# Mutating a minibinder against phosphoglycerate mutase

Target, a phosphoglycerate mutase from candidate-phyla bacteria: MVETTIIFLRHGAVKNDKRIIYGRLPGFPLSELGIEQVKKSAQSLSRYPISRIYTSPLLRTGQTAKILSKKLHLQPKISELLIEVKLIFQGMPIDEYKKKIQAHLYDQKYLKKGQESIGQIERRMLRFVKMIEKRHKNKTVLVVSHGDPIVILKAVTTGQKFTWEYKRDNYLITAGWMILKVVKDKFNWQNTS

Starting minibinder, 63 residues: MLLKDFNATEEEQRALNRALMLGDDKAIKEAYEKISKRFDDEKKKALKKVVDDLKEGAELNPQ

In silico complex, binder last:
Amino acid sequence: MVETTIIFLRHGAVKNDKRIIYGRLPGFPLSELGIEQVKKSAQSLSRYPISRIYTSPLLRTGQTAKILSKKLHLQPKISELLIEVKLIFQGMPIDEYKKKIQAHLYDQKYLKKGQESIGQIERRMLRFVKMIEKRHKNKTVLVVSHGDPIVILKAVTTGQKFTWEYKRDNYLITAGWMILKVVKDKFNWQNTS
Amino acid sequence: MLLKDFNATEEEQRALNRALMLGDDKAIKEAYEKISKRFDDEKKKALKKVVDDLKEGAELNPQ
């Protein structure tokens, strides 16, 4: 029986002096806290037989992957499929975003304005999982991505609807990780941080 | 990950994560107190550091 194990890790905390939604904007590296978080996660993850690291192309995920790379002695590969949600609200002050937008981000009125939909995110994350299944049979891979893409993937692969309430109750902390085990068409998740 | 070292139940982990996501300082404090009451002062300090770090991270990283 072929089993593929995928460890999804959210990037570490970002230095965000401007206190804005950074989205896909350049210039948002890990903070000192973020670096420390990732080092602790790397230590915990060293017990797994990780054979490859994949990362989103953004600065914060690349820096996260580099720290993991040093601990695990694996060179990361970039996958565009892992990139952060396209946010039409990037640049918005965090407090305003949380108050006005966060619970409604994927509402139809914003999809019409170019917000990436839940369905689009599901499709690219599932495409990534399918690629990993084909390339890494009976292996464990470590994947650095972002909060919404990871949690949306979990929702769809467990038959759950991705709502604000689901996100609120199931989100990852920065540098937190979850394990997905894939056997044919079956998905089994383990919450390990 | 971090909460495993403190034997947090799944319900306690969900409560803390929910409080962090909402930025609800009262709920964060309540979640900390529920987990911490079973530990000595040294572990309480360690858990406080973890929760404070998570709060800082969540405040600046909503995505």

The binder meets the target in several places. Its N-terminal loop lies against target Lys40 and Trp177, and its helix 1 faces the stretch from target Trp164 to Tyr171. Helix 3 crosses target Leu33 and Ile173, and the C-terminal tail reaches in among target Arg10, Tyr22 and Glu84.

All structures and binding outcomes here are computational predictions, not measurements. Each round mutates the binder and is compared with the incumbent, the best design up to that point.

## Helix 3 and the terminal loops

In round 1, Leu60Trp is predicted to weaken binding. Binder Leu60, at the end of helix 3, rests on target Arg19 and hydrogen bonds through its backbone to target Asn16. Tryptophan keeps both and adds packing against that asparagine, but binder Asn61 stops packing against target Tyr22. The large ring may disturb the neighbouring tail. Leucine stays.

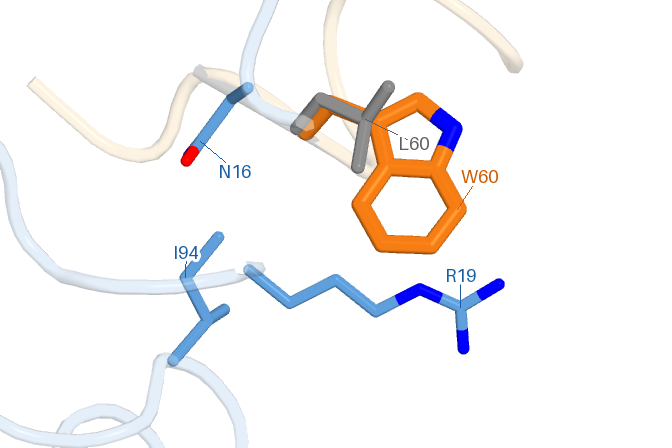
Leu60Trp, with the old side chain in gray, the new one in orange, and target Asn16, Arg19 and Ile94 in blue. These views use one predicted model apiece and draw its polar contacts as dashes; the text goes by what most predictions agree on, which may be fewer bonds.

In round 2, Ala8Leu improves predicted binding. Neither side chain at this loop position has a lasting contact with the target. Nearby, binder Met1 leaves target Trp177 and Ser193, while binder Leu2 and Lys4 settle against that tryptophan. The benefit is probably indirect, through a reseating of the N-terminal loop. Ala8Leu is carried forward.

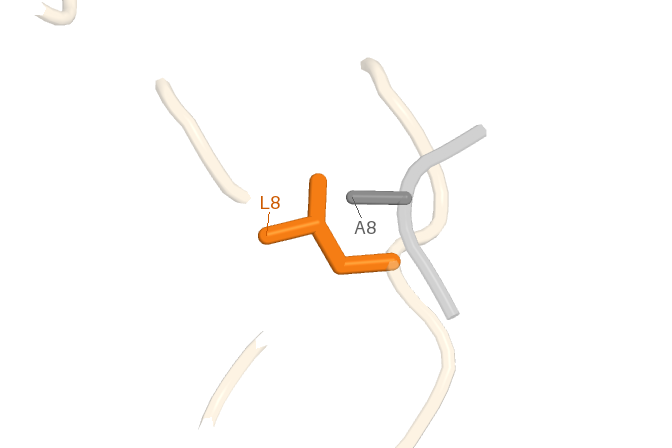
Ala8Leu, with no target residue near enough to be drawn.

Round 3 combines Glu56Ile + Gln63Asn, and predicted affinity rises. On helix 3, isoleucine keeps glutamate's contact with target Leu33, offering a hydrophobic partner in place of a charged one. At the C-terminus, asparagine retains the backbone hydrogen bond to target Arg10 but gives up glutamine's hydrogen bonds to target Tyr22, Gly23 and Glu84, and its packing against the tyrosine. A better hydrophobic match is plausible, though neither mutation can be credited alone. Both join the incumbent.

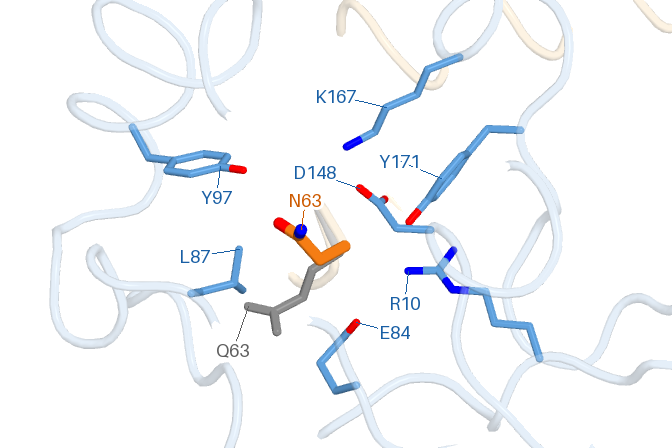
Gln63Asn among target Arg10, Glu84, Tyr97 and Asp148.

Round 4 pairs Arg14Asp + Asp53Tyr, and predicted affinity falls sharply. In the incumbent, binder Arg14 on helix 1 grazes target Asp169, while binder Asp53 on helix 3 lies against target Leu33, near the like charge of target Glu36. The variant cannot be placed reliably, so its contacts are unknown. Aspartate at 14 could repel target Asp169, or tyrosine could crowd helix 3. Neither mutation is kept.

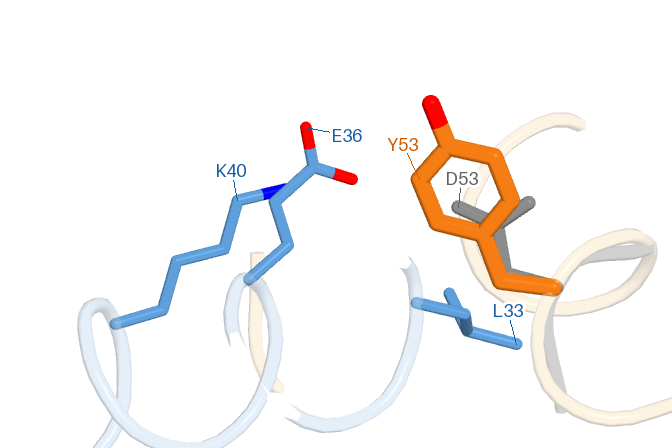
Asp53Tyr, overlaid on the earlier design's pose, beside target Leu33, Glu36 and Lys40.

With Asp40Ser + Asn63Ser in round 5, predicted binding is reduced. Binder loop position 40 has no stable target contact before or after. Binder Ser63 loses the backbone hydrogen bond to target Arg10 and only brushes that residue and target Glu84, Gly147 and Asp148. New contacts elsewhere, including a backbone hydrogen bond from binder Pro62 to target Gln102, do not compensate. A looser tail tip may be responsible, and the pair is dropped.

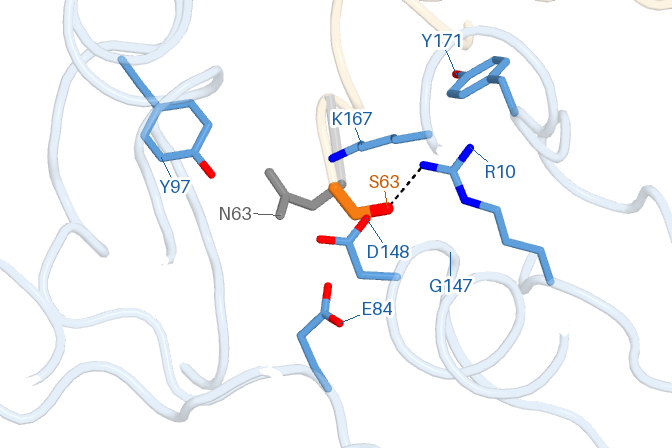
Asn63Ser with target Arg10, Glu84, Gly147 and Asp148.

In round 6, Leu2Trp lowers predicted affinity. In the N-terminal loop, leucine touches target Lys40 and Trp177, whereas tryptophan lies against target Gln37 and Lys40. The bulkier side chain apparently cannot take leucine's place against the target's aromatic ring. The incumbent stands.

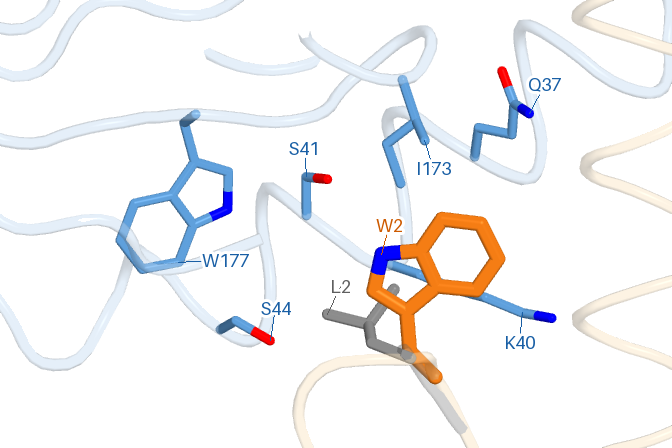
Leu2Trp near target Gln37, Lys40 and Trp177.

Round 7 tests Asn63Ser alone, and predicted binding is greatly reduced. The terminal residue's backbone hydrogen bond to target Arg10 survives this time, and binder Asn61 gains packing against target Val14. The contacts explain neither the loss nor why it is milder alongside Asp40Ser. Asparagine stays.

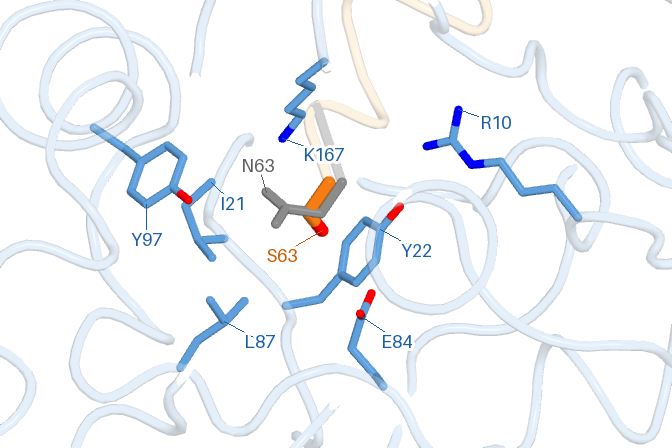
Asn63Ser with target Arg10, Tyr22, Glu84 and Tyr97.

## Helix 1 and the tail

Round 8 brings Met21Glu + Pro62Leu, which is predicted to weaken binding severely. Binder Met21 on helix 1 nestles among target Trp164, Lys167, Arg168 and Tyr171, while binder Pro62 in the tail rests against target Ile21 and Ile94. No dependable pose emerges for the variant. Despite the positive charges nearby, glutamate may be a poor substitute where methionine covers aromatic rings and aliphatic side-chain stems, but the proline change could also contribute. Both are discarded.

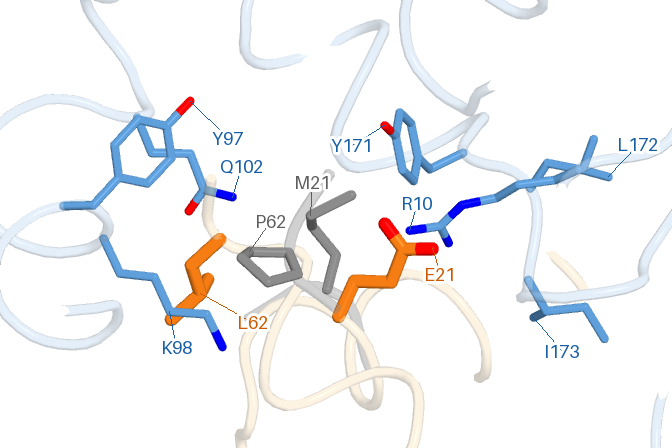
Met21Glu + Pro62Leu, overlaid on the earlier design's pose, with target Arg10, Tyr97, Lys98 and Tyr171.

In round 9, Glu10Asp leaves predicted binding essentially unchanged. Glutamate at this helix 1 position has no persistent target partner, while the shorter aspartate hydrogen bonds to target Asn191. A peripheral hydrogen bond competes with water, which may be why it adds so little. Glutamate is retained.

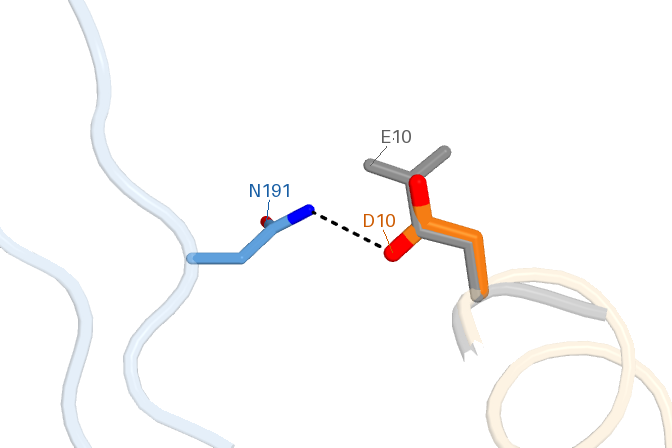
Glu10Asp beside target Asn191.

## Helix 3 and the N-terminal loop

In round 10, Gly57Ala is predicted to strengthen binding. Glycine in helix 3 makes only glancing contact with target Ala13 and Leu33. Alanine's contacts remain light but extend to target Gln37 and Thr174, while binder Pro62 slips off target Ile21. The methyl group may fill a small gap, and alanine also favors a helix more than glycine does. Gly57Ala enters the incumbent.

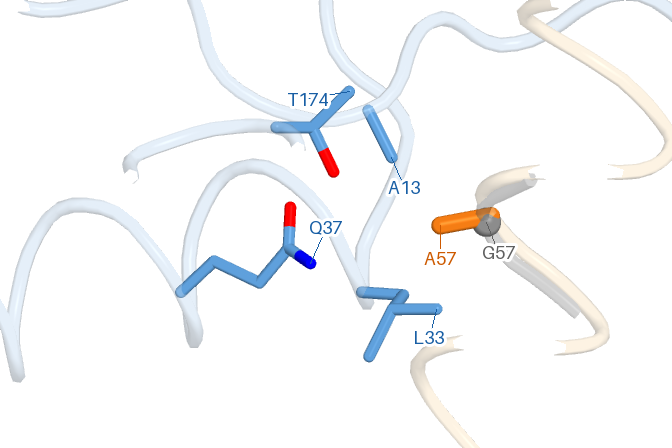
Gly57Ala facing target Ala13, Leu33, Gln37 and Thr174.

With Lys4Ser in round 11, predicted affinity falls. The loop lysine lies against target Trp177 and Ser193, but serine reaches only the latter. Lysine's long hydrocarbon stem probably supplies useful packing against the ring. Binder Pro62 regains target Ile21 without making up the difference, and lysine stays.

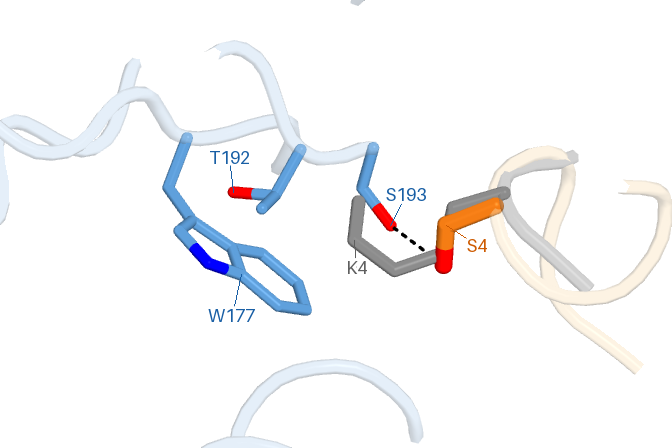
Lys4Ser next to target Trp177, Thr192 and Ser193.

Round 12 tries Leu54Met, and predicted binding is reduced. Both side chains sit against target Ile173 from helix 3, so the contacts offer no explanation. Methionine's extra length and flexibility may carry a cost. It is not adopted.

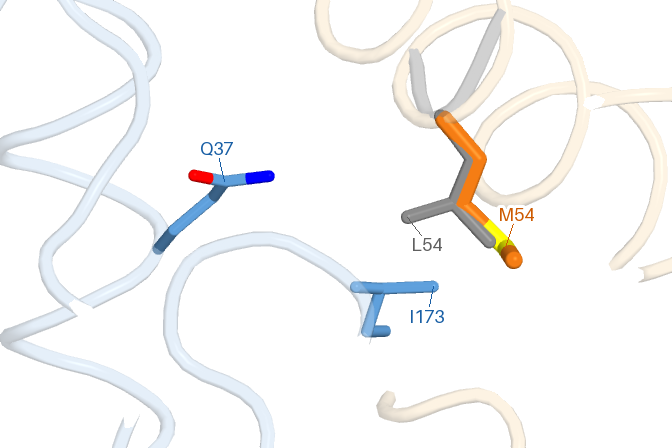
Leu54Met with target Gln37 and Ile173.

Round 13 tries Leu54Ala, and predicted binding is about unchanged. Alanine only skims target Ile173, where leucine makes full contact, and binder Pro62 picks up target Ile21. Leucine's packing here therefore seems dispensable, which suggests that methionine introduces a penalty of its own. The incumbent keeps leucine.

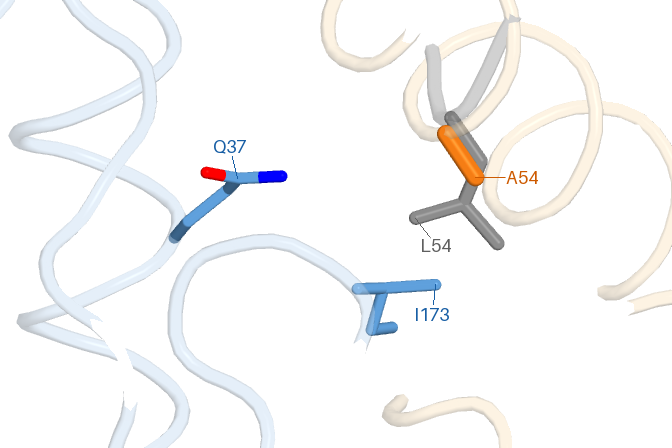
Leu54Ala with target Gln37 and Ile173.

## Helix 1 beside target Arg168

In round 14, Arg18His makes predicted affinity fall steeply. Binder Arg18 lies against target Arg168 despite their shared positive charge. Histidine keeps the contact and removes the charge pairing; elsewhere, binder Asn61 loses its packing against target Tyr22, and binder Asp53 is no longer close to target Glu36. Arginines can stack on one another, and the shorter histidine may shift the whole binder. A like-charge pair is thus not automatically a defect. Arginine stays.

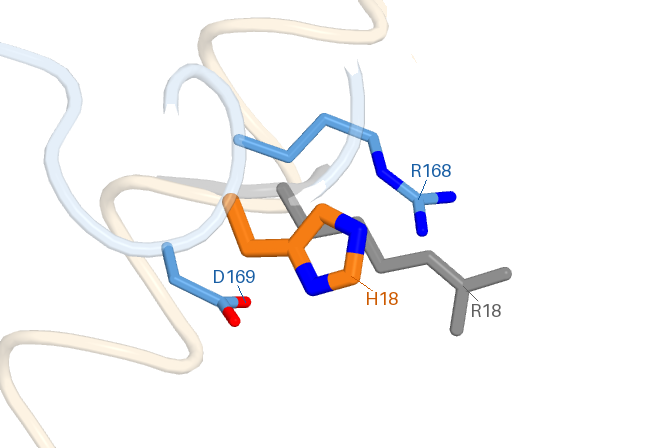
Arg18His opposite target Arg168 and Asp169.

## The chain termini and helix 3

With Met1Leu in round 15, predicted binding is effectively unchanged. Either side chain just brushes target Lys40, consistent with a loosely held N-terminal residue that contributes little. Methionine remains.

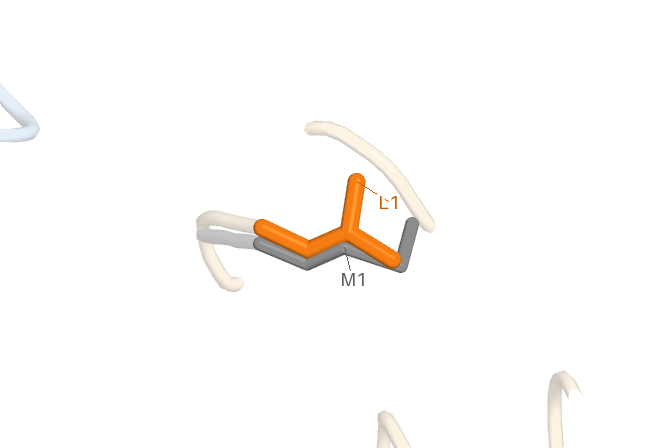
Met1Leu, with no target residue within drawing distance.

Round 16 combines Leu2Asp + Pro62Phe, and predicted binding is reduced. Aspartate trades leucine's packing against target Lys40 and Trp177 for faint contact with target Lys40 and Ser44. Where proline touches target Ile94, phenylalanine also reaches target Ile21, Tyr97 and Lys98, and its backbone hydrogen bonds to target Tyr22.

The tail rearranges around it. Binder Asn63 gains hydrogen bonds to target Tyr97, Gly147 and Asp148, while binder Asn61 loses its backbone bond to target Arg10 and its packing against target Tyr22. Either end of the binder could account for the decline, and neither mutation is kept.

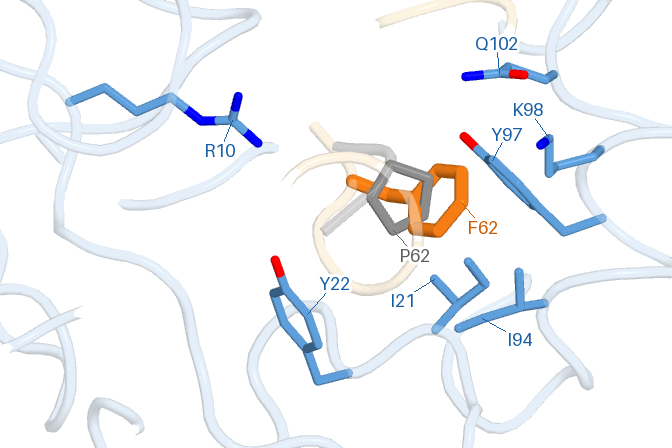
Pro62Phe among target Ile21, Tyr22, Ile94, Tyr97 and Lys98.

In round 17, Pro62Leu alone is predicted to weaken binding. Leucine keeps target Ile94 and adds target Ile21. Binder Asn17 also meets target Tyr171, and the backbone of binder Leu22 hydrogen bonds to target Lys98. Since these additions bring no net benefit, proline's value may lie in restraining the tail's backbone. The loss is smaller than in round 8, hinting that Met21Glu has its own cost, although the incumbents differ. Proline stays.

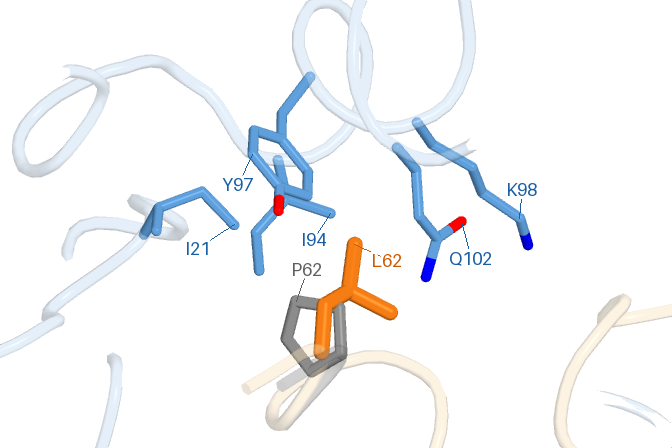
Pro62Leu near target Ile21, Ile94, Tyr97 and Lys98.

In round 18, Ala57Phe greatly reduces predicted binding. Alanine on helix 3 sits lightly against target Ala13, Leu33, Gln37 and Thr174, whereas the phenylalanine variant has no trustworthy pose. Taken with round 10, this suggests room for a methyl group but not an aromatic ring. Alanine is retained.

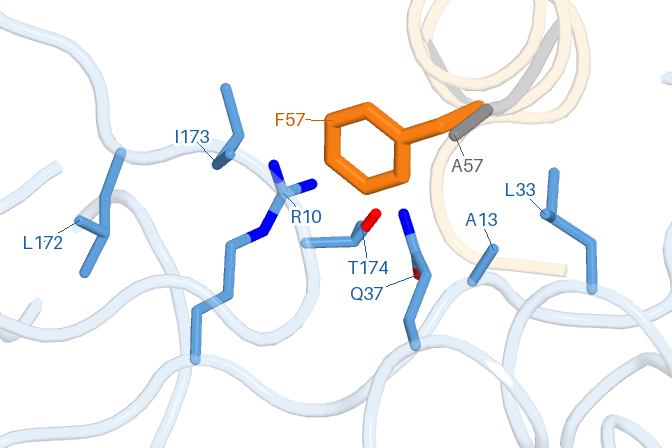
Ala57Phe, overlaid on the earlier design's pose, with target Ala13, Leu33, Gln37 and Thr174.

## The whole interface

The best design carries Ala8Leu + Glu56Ile + Gly57Ala + Gln63Asn, and its predicted binding is greatly improved over the start.

Final sequence: MLLKDFNLTEEEQRALNRALMLGDDKAIKEAYEKISKRFDDEKKKALKKVVDDLKIAAELNPN

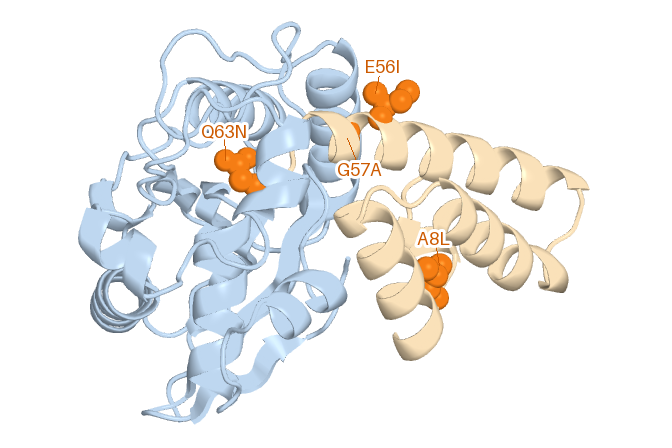
The final complex, with the target in pale blue, the binder in pale orange, and side chains that differ from the start as orange spheres.

At the binder's N-terminus, the predictions favor Leu2 and Lys4 laying aliphatic surface against target Trp177, apparently helped indirectly by binder Leu8. On helix 1, they favor arginine over histidine at 18, beside target Arg168. Binder Met21 covers the patch around target Trp164 and Tyr171, though it is never changed alone. On helix 3, they favor a small alanine at 57 and, as a pair with binder Asn63, a hydrophobic isoleucine at 56 against target Leu33.

In the tail, binder Asn61 supplies modelled hydrogen bonds to target Arg10, Val14 and Tyr22, and the favored residues flanking it are leucine at 60 and a rigid proline at 62. Asparagine is strongly preferred to serine at 63, even though it has no firm contact in the final model.

Binder positions 1, 10 and 54 tolerate leucine, aspartate and alanine respectively. The predictions argue against large aromatics at 2, 57 and 60, serine at 4, methionine at 54, and the combination Arg14Asp + Asp53Tyr. Overall, they favor side chains that fit the available space and support the binder's shape over ones that merely add contacts.